# Tuning a minibinder against a Caulobacter copper-binding protein

The target is a copper-binding protein from an unclassified Caulobacter, or possibly one domain of it.

Target sequence: MRAPLPFAALAAFLALSPPAVSAQAQGGEWSSAQTIEIQLSNYKFEPNTITMRRGQPYRLHLVSTGDHSFSSPKFFAAAQIAPQDAAMVTGGKIEVDKGAPRDVLLIPQQVGTYEFHCTHFMHAPMGMSGHITVQ

Starting binder sequence: GEEEDLEDLDLTPEDRRLYRRVRRRHFDEYVERFRAQGLSPEAAAERVRRAFREWFRLAFENGDLDELDGL

A model of the two together, with the target as the first chain:
Amino acid sequence: MRAPLPFAALAAFLALSPPAVSAQAQGGEWSSAQTIEIQLSNYKFEPNTITMRRGQPYRLHLVSTGDHSFSSPKFFAAAQIAPQDAAMVTGGKIEVDKGAPRDVLLIPQQVGTYEFHCTHFMHAPMGMSGHITVQ
Amino acid sequence: GEEEDLEDLDLTPEDRRLYRRVRRRHFDEYVERFRAQGLSPEAAAERVRRAFREWFRLAFENGDLDELDGL
């Protein structure tokens, strides 16, 4: 007695494919994202001058030695933010706590120069600011 | 430029009291920080006054004044 033909196994394979579609959607245009790492500390961003290309995917990797923020409302409004990361960008800023790195996947959509700063007490006037040039 | 003054903001009396309270509480600390950078006492005091105005303007424009009560 031989087992049934491979066609039944093929049909079962197709029935299990839906989970792979979800994973593929998550990895699509973001899989080529270039990482930009920014270190946050009292009272600076390193680097504080960033260049991006319009239409290119980036992973903004924010790492902090204290409690800081990355605020750039105009930049985030001019970027496509990955849906899974949209909740992290509240009011055009990302809170970055000590030891809790943040990742935001985005595609800049509009050429320009965008200011960013920390919103924590006195940090910006003490020099905690920078800019992103999208070209 | 040099006219980054709070007078052009629509501040309530409560906002002005908050600004003065926070400035009074922290003024000497930040004067010492600017003096450590080499500023004279008079220049450090002026720089601190400018820095507090800059900070408060950013907080006001960002809708963040409620977060300042603990300062």

All structures here are computed models, and the effects on binding are estimates that no experiment has tested.

## Helix 4 and the target's Lys93

Step 1 is D64E. After this mutation, the predicted affinity for the target is about the same. Asp64, in the binder's helix 4, forms a salt bridge with the target's Lys93. Glutamate keeps the charge but is one carbon longer, and it rests against the target's Thr119 instead. Either the salt bridge is worth little or the new contact makes up for it. The starting design remains the incumbent, the best design so far and the one to which each new mutation is applied.

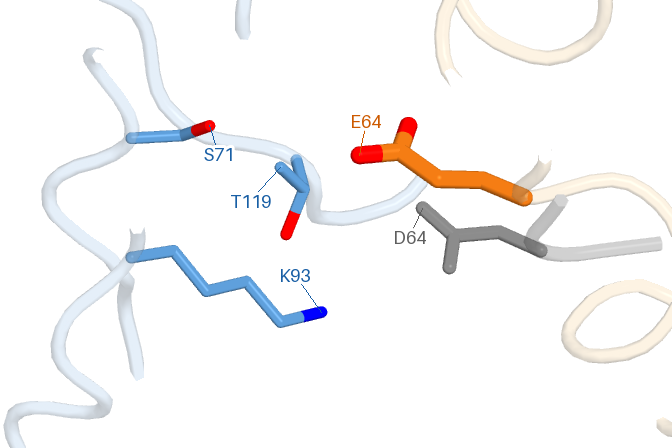
D64E beside the target's Ser71, Lys93 and Thr119, with the old side chain in gray, the new one in orange and target residues in blue. Throughout, dashed lines are the polar contacts of just the one model drawn; the discussion ignores those that don't recur across predictions.

## Helices 2 and 3, from the target's Tyr43 to Met126

Step 2 is R33Y. Carrying it, the binder forms a predicted interaction far stronger than the incumbent's. Arg33, in helix 2, makes a hydrogen bond to the target's Tyr43, whereas Tyr33 lies against both Tyr43 and Met126. The binder's Tyr30 now reaches Tyr43 too, although its Phe52 loses touch with the target's Phe121. A broad, fairly rigid ring probably covers this aromatic and methionine surface better than a flexible, charged chain does. R33Y is carried forward.

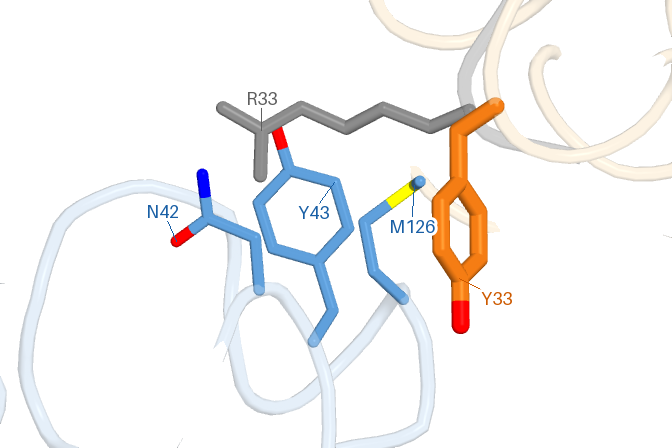
R33Y with the target's Asn42, Tyr43 and Met126, the old binder superimposed on the new pose.

Step 3 is R47M. With this mutation, the binder is expected to bind less strongly. Arg47, in helix 3, hydrogen-bonds to the backbone of the target's Pro125 and Met126. Methionine has no donor to offer backbone carbonyls and finds no lasting partner on the target, which plausibly explains the loss. Arg47 stays.

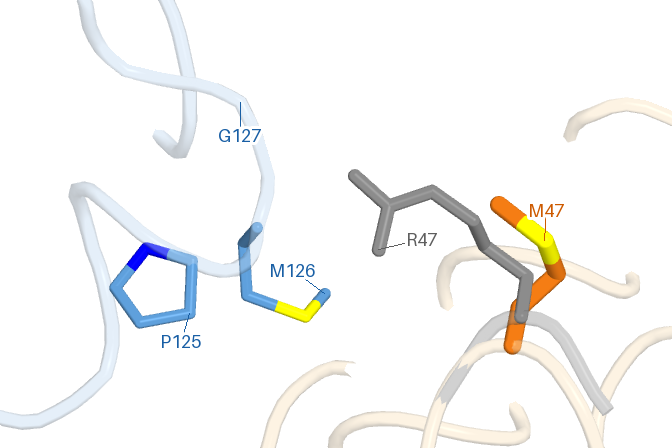
R47M near the target's Pro125, Met126 and Gly127.

Step 4 is W55E. After it, the predicted affinity is higher. Trp55, in helix 3, lies against the target's Phe121, Met122 and Pro125. Glu55 keeps those neighbors and adds a hydrogen bond to the Met122 backbone, where a carboxylate can accept from an amide NH.

The surrounding contacts shift as well. The binder's Glu29 gains a hydrogen bond to Tyr43, Ala51 meets Met122, and Phe52 returns to Phe121. Meanwhile its His26 leaves Phe121, and Arg47 loses its bond to Pro125. Removing the bulky indole may let the helices settle differently, so the gain cannot be assigned to the new backbone bond alone. W55E joins R33Y in the incumbent.

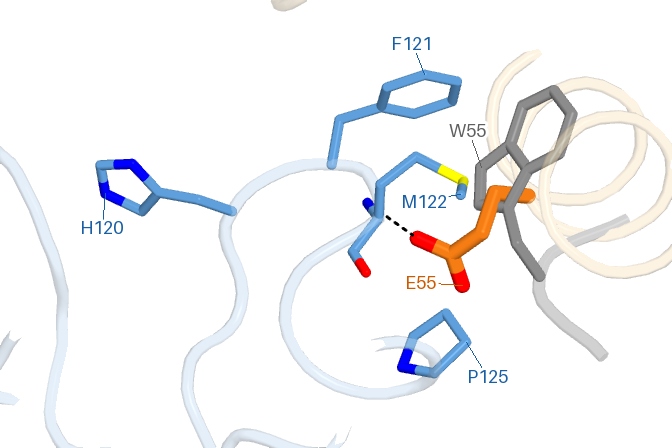
W55E among the target's His120, Phe121, Met122 and Pro125.

Step 5 is F34Y. The binder carrying it forms a weaker modeled interaction than the incumbent. Phe34, in helix 2, sits against the target's Met126. Tyrosine preserves that contact and adds a hydrogen bond to the Pro125 backbone, but the binder's Tyr30 comes away from Tyr43. Accommodating the hydroxyl may disturb the neighboring rings by more than the bond repays. Phe34 is retained.

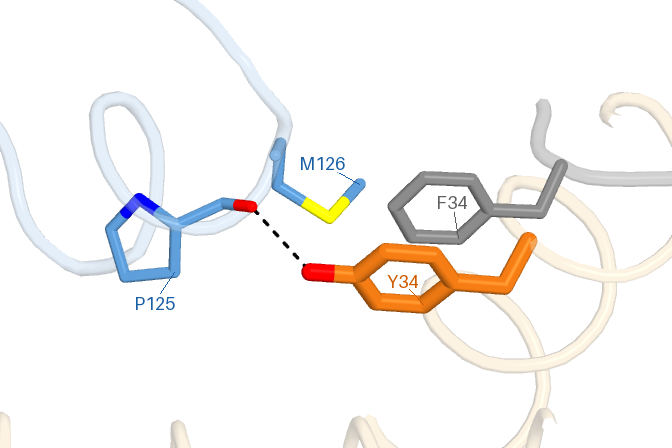
F34Y beside the target's Pro125 and Met126.

## Around the target's Met122

Step 6 is V48F. With this mutation, the binder is predicted to bind much less strongly. Val48, in helix 3, only grazes the target's Met122. Phenylalanine makes full contact with it, but the binder's Ala51 loses its own contact with that methionine. The ring is probably too large for the space and pushes the surfaces out of register. The mutation is dropped.

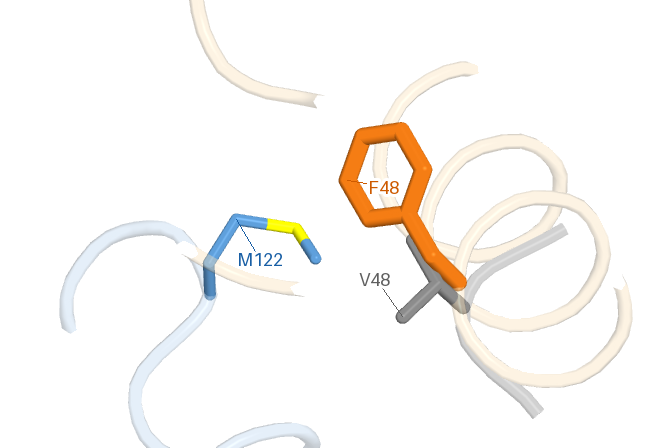
V48F and the target's Met122, with the old binder overlaid on the new pose.

Step 7 is V48I. The computed affinity afterward is essentially unchanged. Isoleucine, one carbon larger than valine, also turns the glancing contact with the target's Met122 into a full one, this time without displacing Ala51. The site seems to tolerate a little extra bulk without rewarding it. The incumbent keeps Val48.

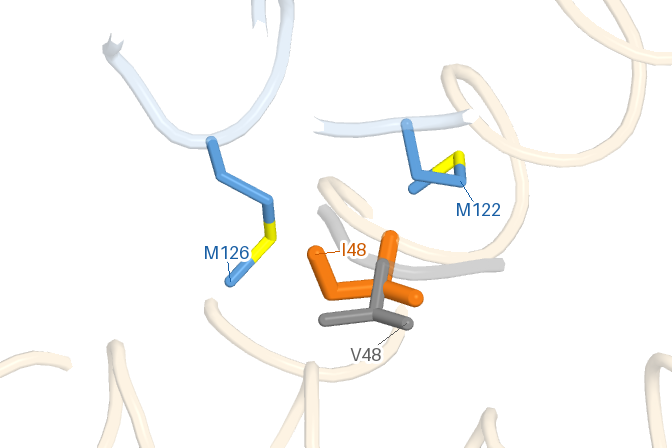
V48I next to the target's Met122 and Met126.

Step 8 is Y30S. Carrying it, the binder forms a predicted interaction far weaker than the incumbent's. Tyr30, in helix 2, spans the target's Tyr43, Met122 and Met126. With serine there, the binder cannot be placed reliably on the target, so no new contacts can be read from the model. Serine keeps a hydroxyl but lacks the ring, which suggests that the ring anchors this part of the interface. Tyr30 stays.

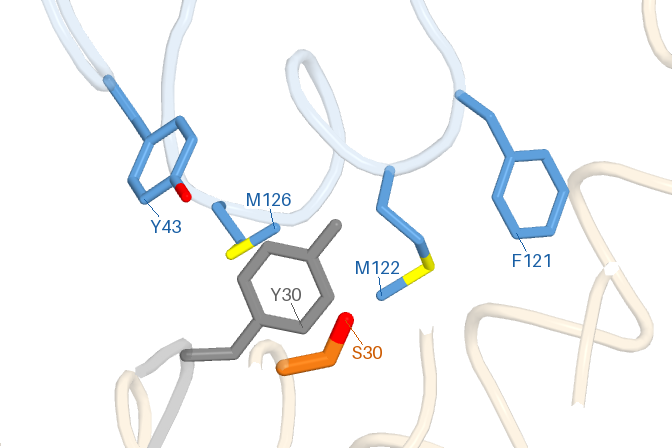
Y30S with the target's Tyr43, Phe121, Met122 and Met126.

## The contacts at the target's Tyr43 and Pro125

Step 9 is Y33M. Mutated this way, the binder is expected to bind less strongly. Met33 touches the same target residues as Tyr33, namely Tyr43 and Met126, and the binder's Gln37 gains a hydrogen bond to the Met126 backbone. However, Tyr30 loses its contact with Tyr43, a contact also absent when position 33 is arginine. The ring at 33 may therefore help organize its neighbor in a way that neither flexible chain does. Tyr33 is kept.

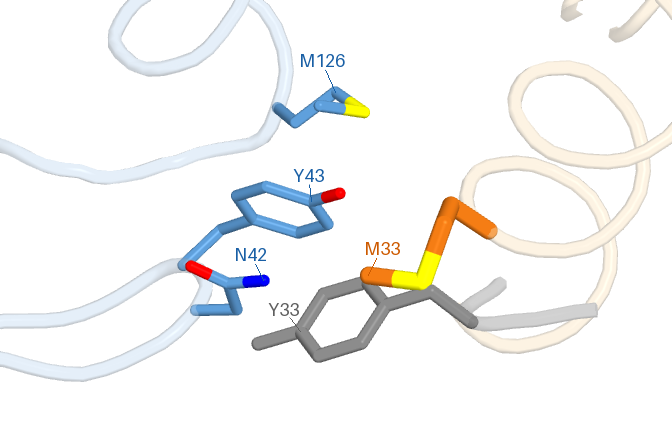
Y33M beside the target's Asn42, Tyr43 and Met126.

Step 10 is E55I. After it, the predicted affinity is lower. Isoleucine still touches the target's Phe121, Met122 and Pro125, but cannot hydrogen-bond to the Met122 backbone. The binder's Ala51 also loses Met122, while Arg47 regains its bond to the Pro125 backbone and Glu54 leans on that proline. This partly resembles the arrangement with Trp55, suggesting that a bulky hydrophobic group fits poorly here despite its nonpolar neighbors. Glu55 remains.

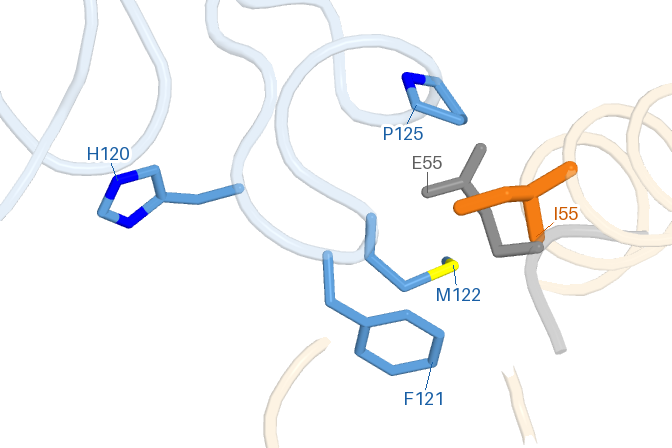
E55I among the target's His120, Phe121, Met122 and Pro125.

## Around the target's Phe121 and the adjoining helix

Step 11 is L71M. With it, the modeled interaction roughly matches the incumbent's. Leu71, in the loop that ends the binder, rests on the target's Phe121, and methionine does the same. The two are similar in size and both nonpolar, so this contact apparently does not depend on exact shape. The incumbent is unchanged.

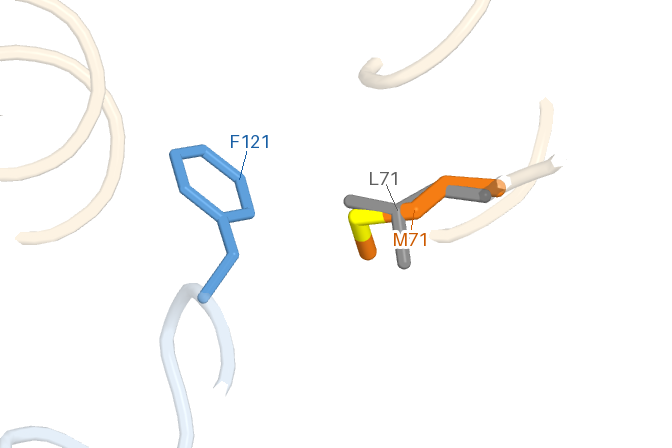
L71M against the target's Phe121.

Step 12 is V22N. The mutant is predicted to bind much less strongly. In the incumbent, Val22 of helix 2 only brushes the target's Phe121, as does its replacement, so the direct contact explains little. Elsewhere, the binder's Ala51 loses Met122 and Phe52 loses Phe121, while Arg47 gains a backbone hydrogen bond to Pro125 and Glu54 touches that residue. Valine may support the binder's own hydrophobic packing, which polar asparagine, a poor helix former, could unsettle. Val22 stays.

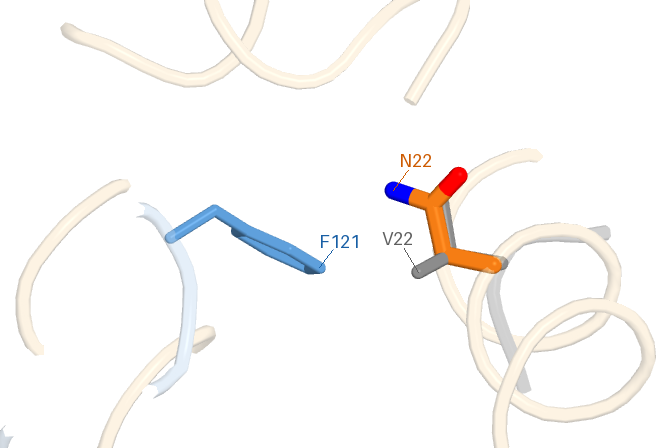
V22N near the target's Phe121, with the old binder superimposed on the new pose.

Step 13 is A51E. The computed affinity after this mutation is lower. Ala51, in helix 3, fits against the target's Met122 and Pro125. Glutamate touches the same pair, but brings extra length and a charge to a nonpolar spot without gaining a polar partner on the target. The binder's Tyr33 picks up a hydrogen bond to the Met126 backbone, while Tyr30 again loses Tyr43. A small, uncharged side chain probably allows a closer fit, and Ala51 is retained.

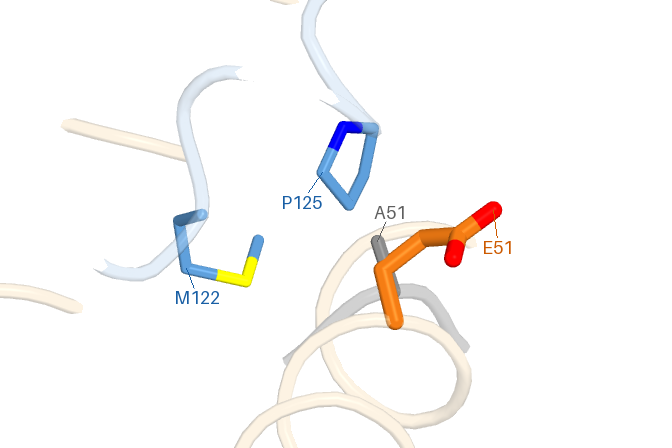
A51E beside the target's Met122 and Pro125.

Step 14 is E55S. Carrying it, the binder forms a predicted interaction about as strong as the incumbent's. Serine keeps the contacts with the target's Phe121 and Met122, but loses both Pro125 and the backbone hydrogen bond. The binder's Glu54 moves against Pro125.

This result shows that the hydrogen bond is not essential in the models. Glutamate and serine both leave the Ala51 contact with Met122 in place, whereas it is missing with tryptophan and isoleucine. Avoiding hydrophobic bulk at 55 is thus the likelier requirement. With no gain from serine, the incumbent keeps Glu55.

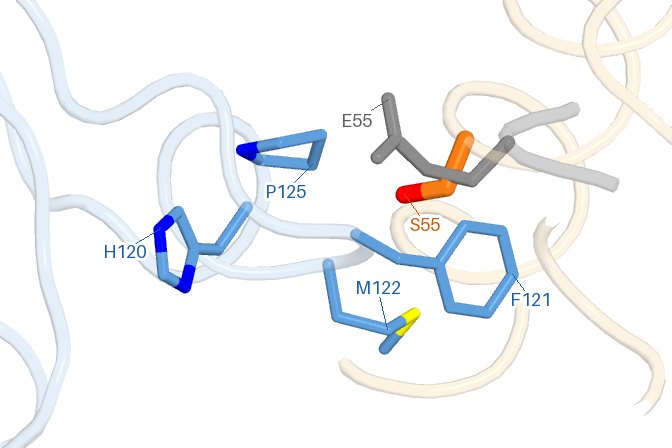
E55S among the target's His120, Phe121, Met122 and Pro125.

Step 15 is L68D. With this mutation, the binder is expected to bind far less strongly. Leu68, in helix 4, lies against the target's Phe121. Aspartate makes no persistent contact with the target, and the binder's Ala51 loses Met122 as well. A short, charged side chain favors water over the face of a phenyl ring, so the mutation probably removes part of the nonpolar cover around Phe121. Leu68 stays.

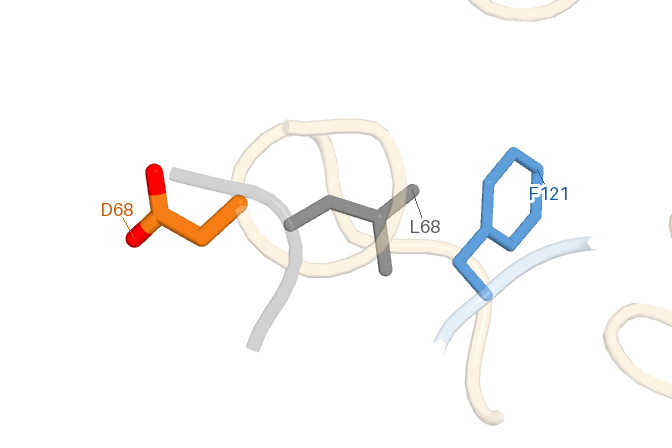
L68D near the target's Phe121.

## Helix 3 beside the target's methionines

Step 16 is V48P. After it, the predicted affinity is higher. Valine lightly touches the target's Met122, and proline lightly touches both Met122 and Met126. Such faint contacts do not readily explain the gain, and proline often disrupts helices. Its compact ring may suit a space that tolerates isoleucine but not phenylalanine, or its restricted backbone may adjust helix 3 favorably. V48P is carried forward.

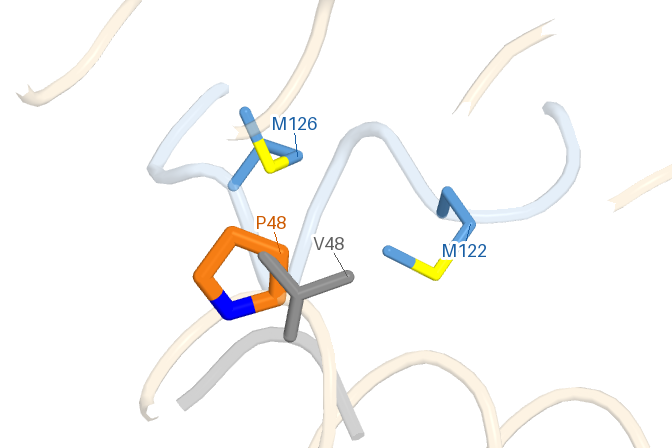
V48P next to the target's Met122 and Met126.

## What this target wants from a binder

The best design overall combines R33Y, W55E and V48P. It is predicted to bind far more strongly than the starting design, and its interface is modeled with confidence.

Final binder sequence: GEEEDLEDLDLTPEDRRLYRRVRRRHFDEYVEYFRAQGLSPEAAAERPRRAFREEFRLAFENGDLDELDGL

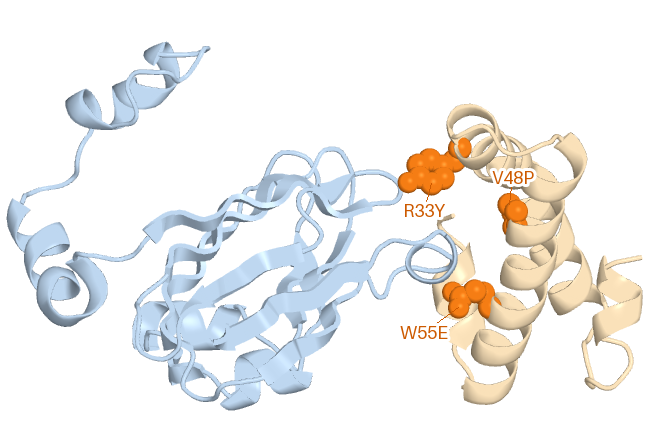
The whole final complex, with the target in pale blue, the binder in pale orange and the side chains that differ from the start as orange spheres.

The predictions favor a binder that closely covers a largely nonpolar patch formed by the target's Tyr43, Phe121 and Met122, in loops, and Pro125 and Met126, in a helix. On the binder's helix 2, they favor aromatic rings: Tyr30 across Tyr43 and both methionines, Tyr33 against Tyr43 and Met126, and Phe34 on Met126. Glu29 adds hydrogen bonds to the target's Asn42 and Tyr43, though it is never varied.

On helix 3, the models prefer compact residues at 48 and 51, proline and alanine respectively, and a polar one at 55, either glutamate or serine. Arginine does better than methionine at 47, although its backbone bonds come and go. Phe52, also never varied, meets the target's Phe121 and Met122. Nonpolar side chains complete the cover on Phe121, with leucine at 68 and leucine or methionine at 71, while Val22 appears to help indirectly.

The predictions argue against stripping the ring from 30 or 33, adding a hydroxyl at 34, placing a large ring at 48 or hydrophobic bulk at 55, and putting polar or charged groups at 22, 51 or 68. An extra contact or hydrogen bond often fails to pay when a neighboring contact is lost, especially that of the binder's Tyr30 with the target's Tyr43, or of its Ala51 with the target's Met122.